User: How does this 80-residue minibinder sit on its target, a heptosyltransferase from Gammaproteobacteria?

Target sequence: MDTYDIDLRAYTKRRPHNSFPYRPSYIHMIEMAEEQMNHKLPINQPQIFLNEEEDLWAKKEIEKFPYPLIWIQSTSTSSNRLWPDNYWKELKHTFLGIYSFIDLSIAGYSLRESLAIAKHSFSGICLDSFMVHGAAAVNAKNTLVLLGSSRPECVTYPGQYIFYKESICDLQPCGMHGYFNGCEQKHEHLFHKQNCIHLSPTCMSSISVGDVIKVINSLPNNNLSNTTKNQYDYTC

Starting design: MSLIEFIKNNPKEDEIAIKIRGFGGRTFIVGTLIADALSSKSPIDSELKEETIKQGFEVARLEFDEKKEEATIILKNKNL

Backbone model:
């Protein structure tokens, strides 16, 4: 069986450098795929079309929650992209009785179930991981994206609420999730995921719970119940 | 070699694959976008869809290997 290969891990392929830290790509991952295919996709934003059964299931699932639903993606395969666990706890506590939360990282839903929930949720909060792209693909409302090691232009989509603090870490944007341990060694060509080289990622912890709370409180239709029609008048 | 040229060059294969390697579920999302562009069921016209149909291929499935962080699109030849 013949195979065509597309490699989105090309952070190092486009940069002839031996300096630490290695910088992530300046181009969006979709553009990276188009370059390798030597062909433009008909749409430059991901689109996933859920069927009527998936939409109905998600609406019923969301109705189990007493307040408007905010989905979160709190985990990643690398520690350099994580927001502190106690920050997530503080955020959820702040909105107790106002919003319901579900952590899609641990809820046990399938990929398509998670996308369907995100599509029909009031808001969502994600890291530099799957759901930033998944939320865009289903046109999820009010998506907040917490970034530290990757530049926003490489991983986000129009209309998302971006949290990215510059100049917090001298290595930022480090792309450390693309390096192996021993990044200080010359000529090391390891493309394994890396944890943060610090005890914890200050680029992520510099995004305060207060910063996130302020944006949530400013979201459009904040006073509308999910028991109304899902049509909002977004004149953008 | 472009993806279009790859599809053109394999008209007699029972199955051909497109493999996407990346980080986390991003490979699945990009894989879904490409699979939709190739699919006869897509509502959006594209050269990718037209060439896939012309060569007798159809998107059979999209597979995701979480441990390897790889997505695989399988195209099956309907004419074989």
């Amino acid at each position: 069986m013949d195979t065509y290969d597309i490699d989105l891990r090309a952070y190092t392929k486009r940069r002839p450098h031996n300096s630490f830290p290695y910088r992530p790509s300046y181009i969006h991952m979709i553009e990276m795929a188009e370059e390798q295919m030597n062909h433009k996709l008909p749409i430059n934003q991901p689109q996933i079309f859920l069927n009527e059964e998936e939409d109905l299931w998600a609406k019923k699932e969301i109705e189990k929650f007493p307040y408007p639903l905010i989905w979160i993606q709190s985990t990643s395969t690398s520690s350099n992209r994580l927001w502190p666990d106690n920050y997530w706890k503080e955020l959820k506590h702040t909105f107790l009785g106002i919003y319901s939360f579900i952590d899609l990282s641990i809820a046990g839903y399938s990929l398509r179930e998670s996308l369907a929930i995100a599509k029909h949720s009031f808001s969502g909060i994600c890291l530099d991981s799957f759901m930033v792209h998944g939320a865009a693909a289903v046109n999820a409302k009010n998506t907040l994206v917490l970034l530290g090691s990757s530049r926003p232009e490489c991983v986000t989509y129009p209309g998302q609420y971006i949290f990215y603090k510059e100049s917090i870490c001298d290595l930022q944007p480090c792309g450390m999730h693309g390096y192996f341990n021993g990044c200080e060694q010359k000529h090391e060509h390891l493309f394994h995921k890396q944890n943060c080289i610090h005890l914890s990622p200050t680029c992520m912890s510099s995004i305060s719970v207060g910063d996130v709370i302020k944006v949530i409180n400013s979201l459009p239709n904040n006073n509308l119940s999910n028991t109304t029609k899902n049509q909002y008048d977004y004149t953008c | 070699m472009s993806l279009i040229e790859f599809i053109k060059n394999n008209p007699k294969e029972d199955e051909i694959a497109i493999k996407i390697r990346g980080f986390g579920g991003r490979t699945f999302i990009v894989g879904t976008l490409i699979a939709d562009a190739l699919s006869s069921k897509s509502p959006i016209d594209s050269e990718l869809k037209e060439e896939t149909i012309k060569q007798g291929f159809e998107v059979a499935r999209l597979e995701f290997d979480e441990k390897k962080e790889e997505a695989t699109i399988i195209l099956k030849n309907k004419n074989l």

Advisor: The binder's first strand pairs with the target's N-terminal strand, making backbone hydrogen bonds to Asp2, Tyr4, Ile6 and Leu8. Its first helix lies against the target's Tyr4, Met37 and His39, while its second covers a largely hydrophobic surface including Met29, Ile30, Leu41, Pro46 and Phe130. All structures and binding outcomes here are predictions from modeling, not measurements.

User: What does D45K do in one of the binder's loops?

Advisor: Predicted binding is about the same. Asp45 and Lys45 both only graze the target's Pro42, so the reversed charge has no evident partner. The starting sequence remains the working design.

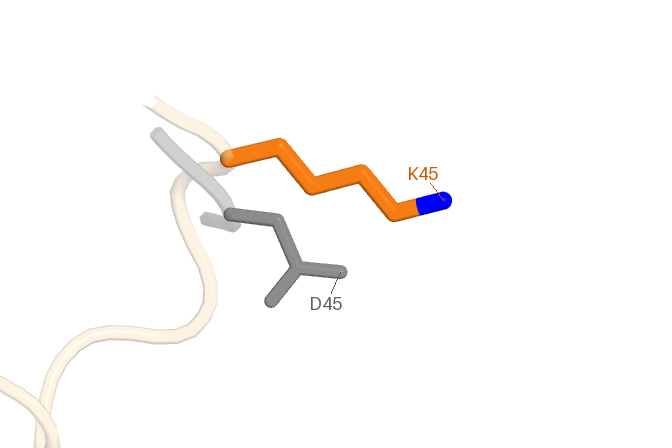
Close-up of D45K, with the old side chain gray and the new one orange; target residues, blue in these views, are too distant to appear here. Here and below, any dashes link polar atoms that lie close in one sampled model; a bond that most other predictions lack is treated as absent in the text.

User: And K19R, on the paired strand?

Advisor: It is predicted to bind about as tightly, so Lys19 stays. Both residues make backbone hydrogen bonds to the target's Tyr4 and Ile6. Arginine adds a salt bridge to Asp5 and contact with Thr3, but an exposed ion pair may gain little over being solvated.

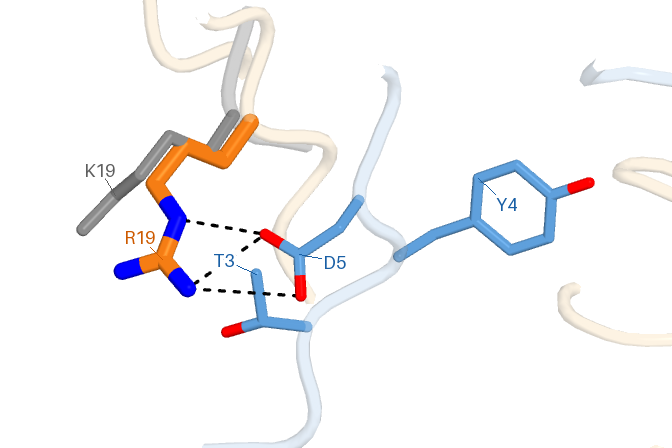
K19R with the target's Thr3, Tyr4 and Asp5.

User: What about A17S on that strand?

Advisor: The prediction hardly moves. Serine trades alanine's packing against the target's Thr3 for a hydrogen bond to it, preserving the Met1 contact and the backbone pairing with Asp2 and Tyr4. The exchange appears even, and Ala17 remains.

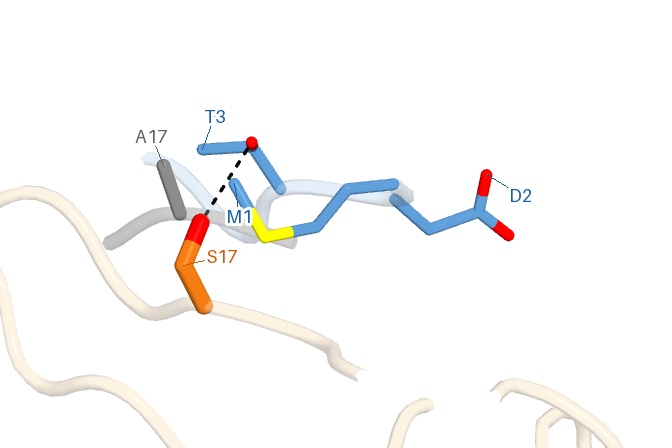
A17S beside the target's Met1, Asp2 and Thr3.

User: How does E15R compare?

Advisor: Binding is expected to stay level, and Glu15 is retained. Either side chain rests against the target's Met1 without forming a salt bridge, which may explain the indifference to charge.

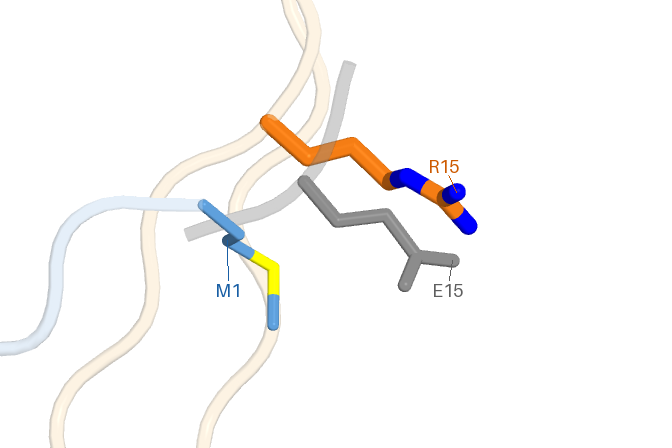
E15R next to the target's Met1.

User: Back at position 17, what happens with A17L?

Advisor: This design is also predicted to bind like the working design. Leucine touches the same target residues as alanine, Met1 and Thr3, and keeps the strand pairing. With serine tolerated too, the backbone seems to matter more here than the side chain. Alanine stays.

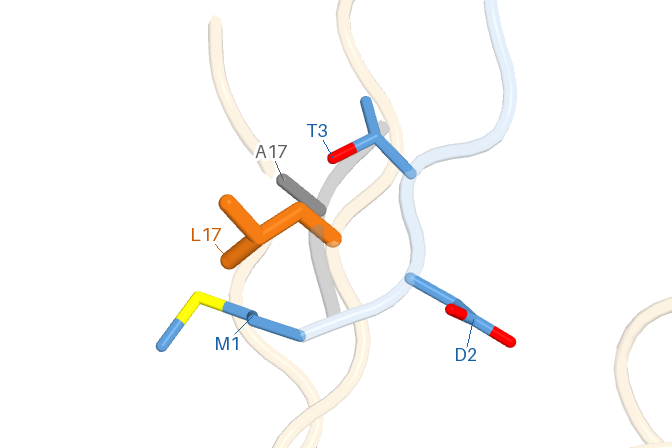
A17L with the target's Met1, Asp2 and Thr3.

User: What does I4M do in the first helix?

Advisor: Modeled binding is essentially unchanged. Ile4 sits against the target's His39, whereas methionine only brushes it, suggesting that this contact contributes little. The mutation is not carried forward.

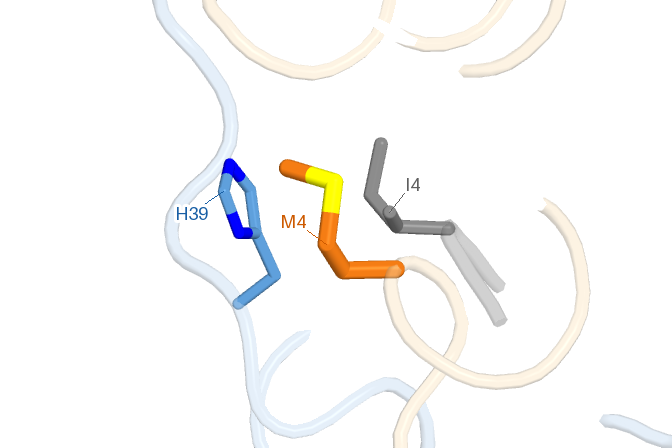
I4M near the target's His39.

User: And I29V, in the second helix?

Advisor: No real difference in binding is predicted. Ile29 contacts the target's Pro46, Ile48, Phe130, His133 and Gly134, while the shorter valine reaches only Pro46 and His133. The contacts don't explain why that loss costs nothing apparent. Ile29 is kept.

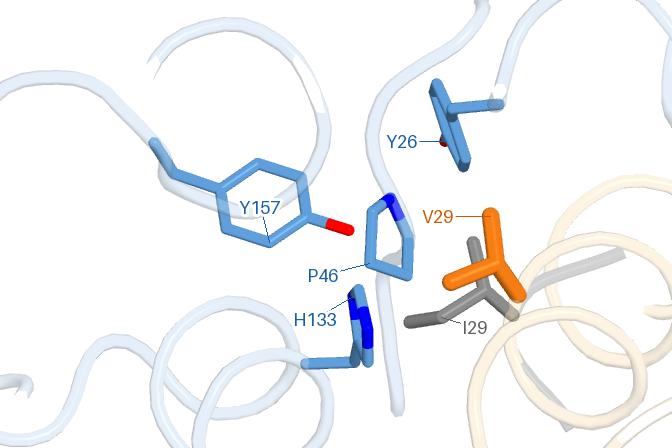
I29V, with the old binder laid onto the new pose, among the target's Tyr26, Pro46, His133 and Tyr157.

User: How about F23L, in the loop before that helix?

Advisor: Predicted binding holds steady. Phe23 lies against the target's Arg9, Tyr11 and Gly178; leucine merely skims the first two. The ring therefore seems dispensable, though the working design keeps it.

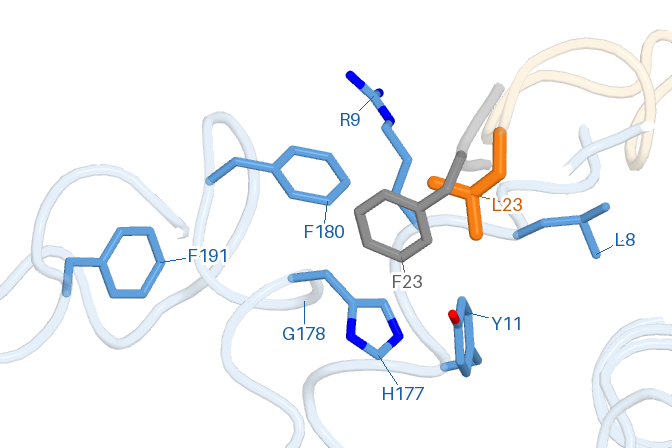
F23L with target residues including Arg9, Tyr11 and Gly178.

User: What comes of I16T, on the first strand?

Advisor: The design is predicted to bind much as before, so Ile16 stays. Isoleucine scarcely reaches the target's Met1 and Asp2, while threonine hydrogen-bonds to the Asp2 backbone. Several packing contacts nearby disappear, including binder Glu15 with target Met1, perhaps offsetting the new bond.

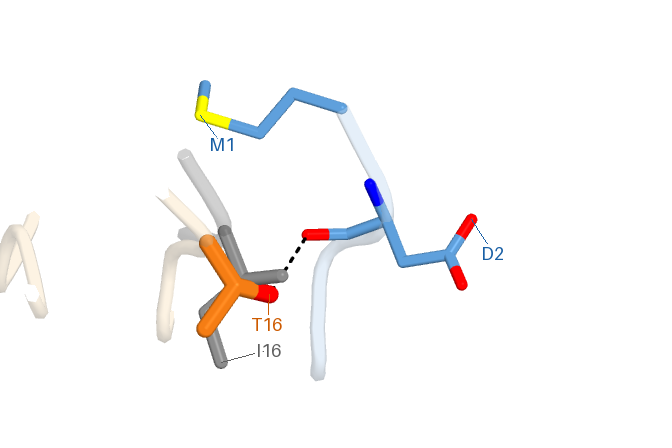
I16T alongside the target's Met1 and Asp2.

User: What about R26I, in the second helix?

Advisor: It is predicted to bind far more tightly. Arg26 contacts the target's Met29 and His133 and forms a salt bridge with Asp128, but also lies near the positively charged Arg81. Isoleucine gives up the salt bridge, keeps Met29 and His133, and adds Leu8 and Ile30.

The likely explanation is that this spot favors a nonpolar side chain, which avoids both the repulsion and the cost of stripping water from a charge. R26I enters the working design.

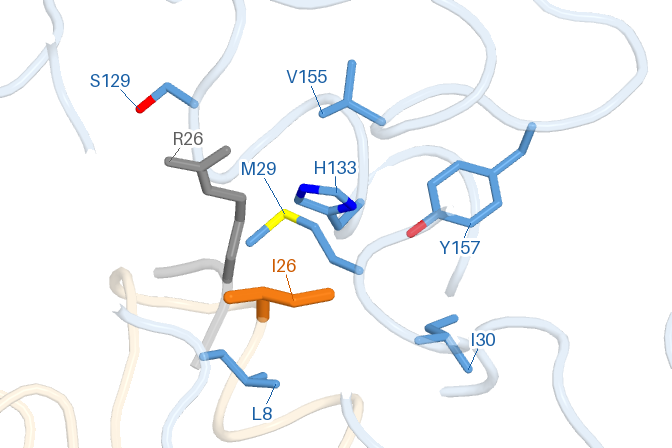
R26I among target residues including Leu8, Met29, Ile30 and His133.

User: With Ile26 in place, what does A37R do farther along the helix?

Advisor: This one is predicted to bind more weakly, so Ala37 stays. Both residues contact the target's Pro42, and arginine finds no salt bridge. Elsewhere, the binder gains contacts with the target's Pro46 and Phe130 but loses those of its own Ile4 with His39 and Phe23 with Arg9. The long, charged side chain may be shifting the binder into a less favorable position.

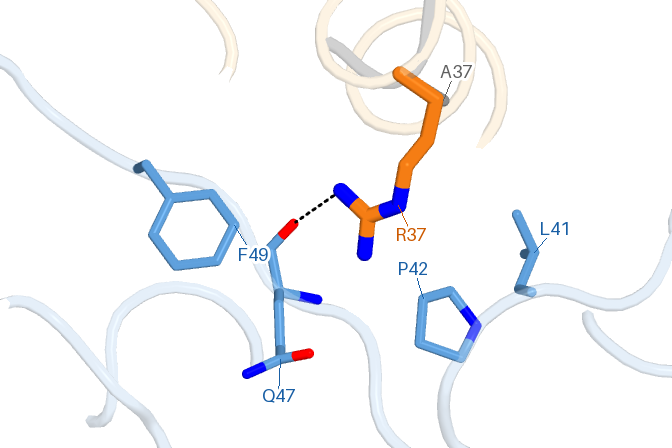
A37R, with the old binder laid onto the new pose, near the target's Leu41, Pro42, Gln47 and Phe49.

User: And its neighbor, with D36L?

Advisor: Predicted binding matches the working design, which keeps Asp36. Neither side chain has a lasting contact with the target, so the added hydrophobic surface probably has nothing to bury against.

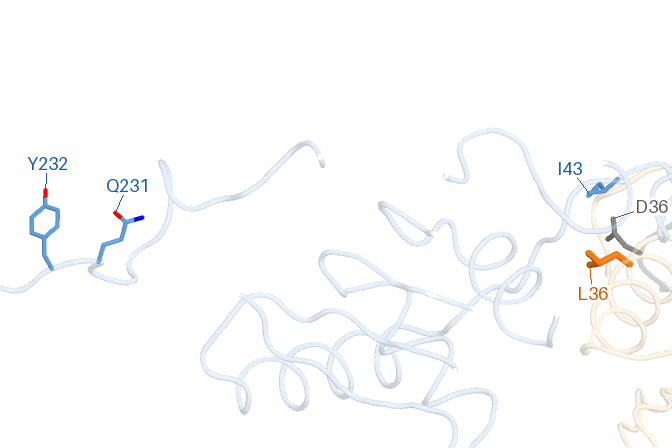
D36L with the target's Ile43, Gln231 and Tyr232.

User: What is the effect of L3F in the first helix?

Advisor: The design is predicted to bind more weakly. Like leucine, phenylalanine sits against the target's Tyr4 and Met37 and makes backbone hydrogen bonds to both. Nearby, binder Ile18 switches from the target's Tyr4 to Ile6. The ring may crowd this junction, although the contacts don't establish a cause. Leu3 is retained.

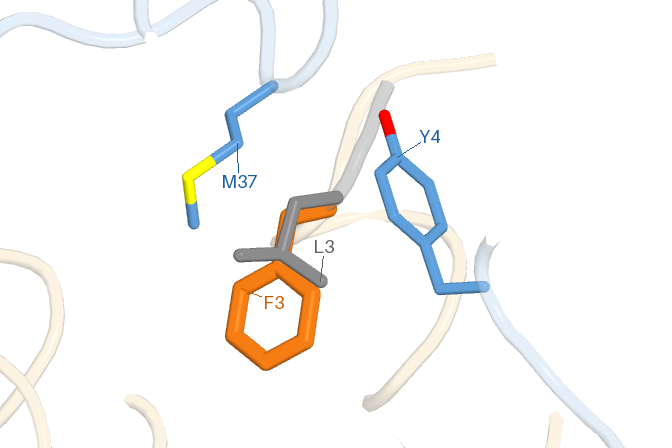
L3F against the target's Tyr4 and Met37.

User: How does G25F fare in the second helix?

Advisor: It is predicted to bind more tightly. Gly25 only grazes the target's Phe130, whereas phenylalanine contacts Ile48, Leu111, Phe130, His133 and Gly134. The ring probably fills a largely hydrophobic hollow that glycine leaves open, and replacing glycine may also steady the helix. G25F joins R26I in the working design.

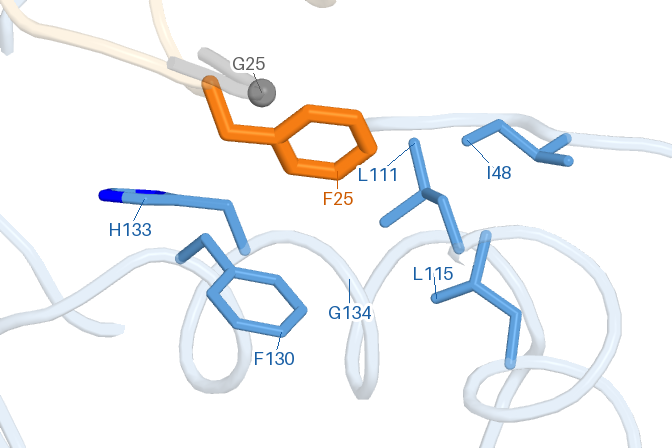
G25F surrounded by the target's Ile48, Leu111, Leu115, Phe130, His133 and Gly134.

User: And F28Y, one turn along?

Advisor: The prediction shows no clear change in binding. Phe28 has no persistent target contact in the working design, while tyrosine touches the target's Ile48. Binder Phe25 already covers that residue, which may leave little to gain. Phe28 stays.

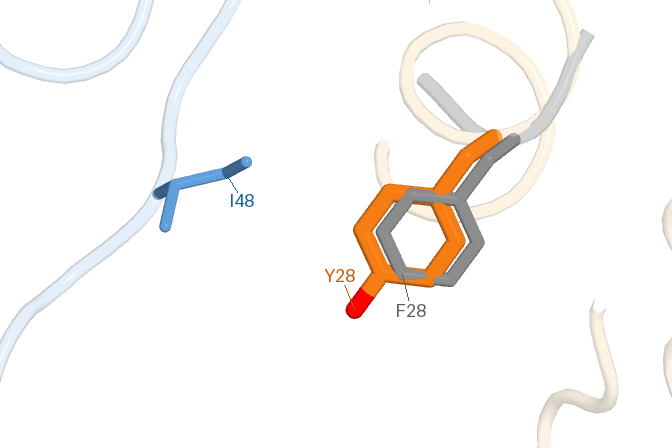
F28Y beside the target's Ile48.

User: Which design comes out best overall?

Advisor: The one carrying R26I and G25F. It is predicted to bind far more tightly than the starting design, with a confidently modeled interface.

Final design: MSLIEFIKNNPKEDEIAIKIRGFGFITFIVGTLIADALSSKSPIDSELKEETIKQGFEVARLEFDEKKEEATIILKNKNL

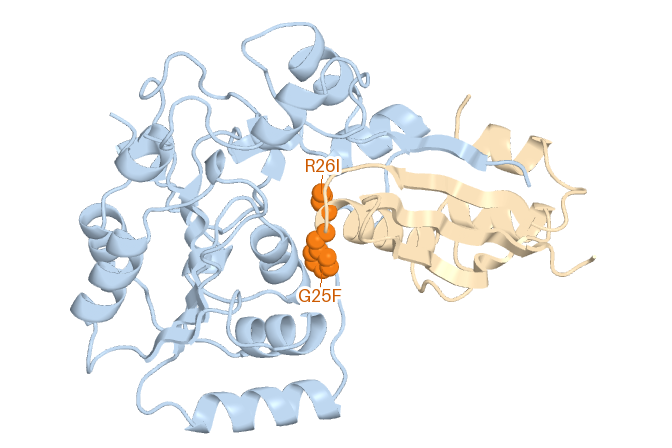
The whole final complex, with the target pale blue, the binder pale orange and the side chains that differ from the start as orange spheres.

User: So what does this target want from a binder?

Advisor: The predictions favor a paired strand combined with a helix presenting nonpolar side chains. Binder Ala17, Lys19 and Arg21 hold the target's N-terminal strand through backbone hydrogen bonds, with Arg21 also forming a salt bridge to the target's Asp5. The substitutions tried along this binder strand make little predicted difference, even when they add polar contacts.

The predicted gains come from the second helix: an aliphatic isoleucine at 26 against the target's Met29 and His133, and an aromatic ring at 25 among the target's Ile48, Leu111 and Phe130. Binder Ile29, Val30, Leu33 and Ile34 extend that hydrophobic face, though only position 29 is varied, and it tolerates valine before either gain is in place.

The predictions also favor leucine over phenylalanine at binder position 3, against the target's Tyr4 and Met37, and a small alanine at 37, beside the target's Pro42. They argue against arginine at 26 or 37, and show no benefit from adding hydrophobic surface where it does not meet the target, as at 36.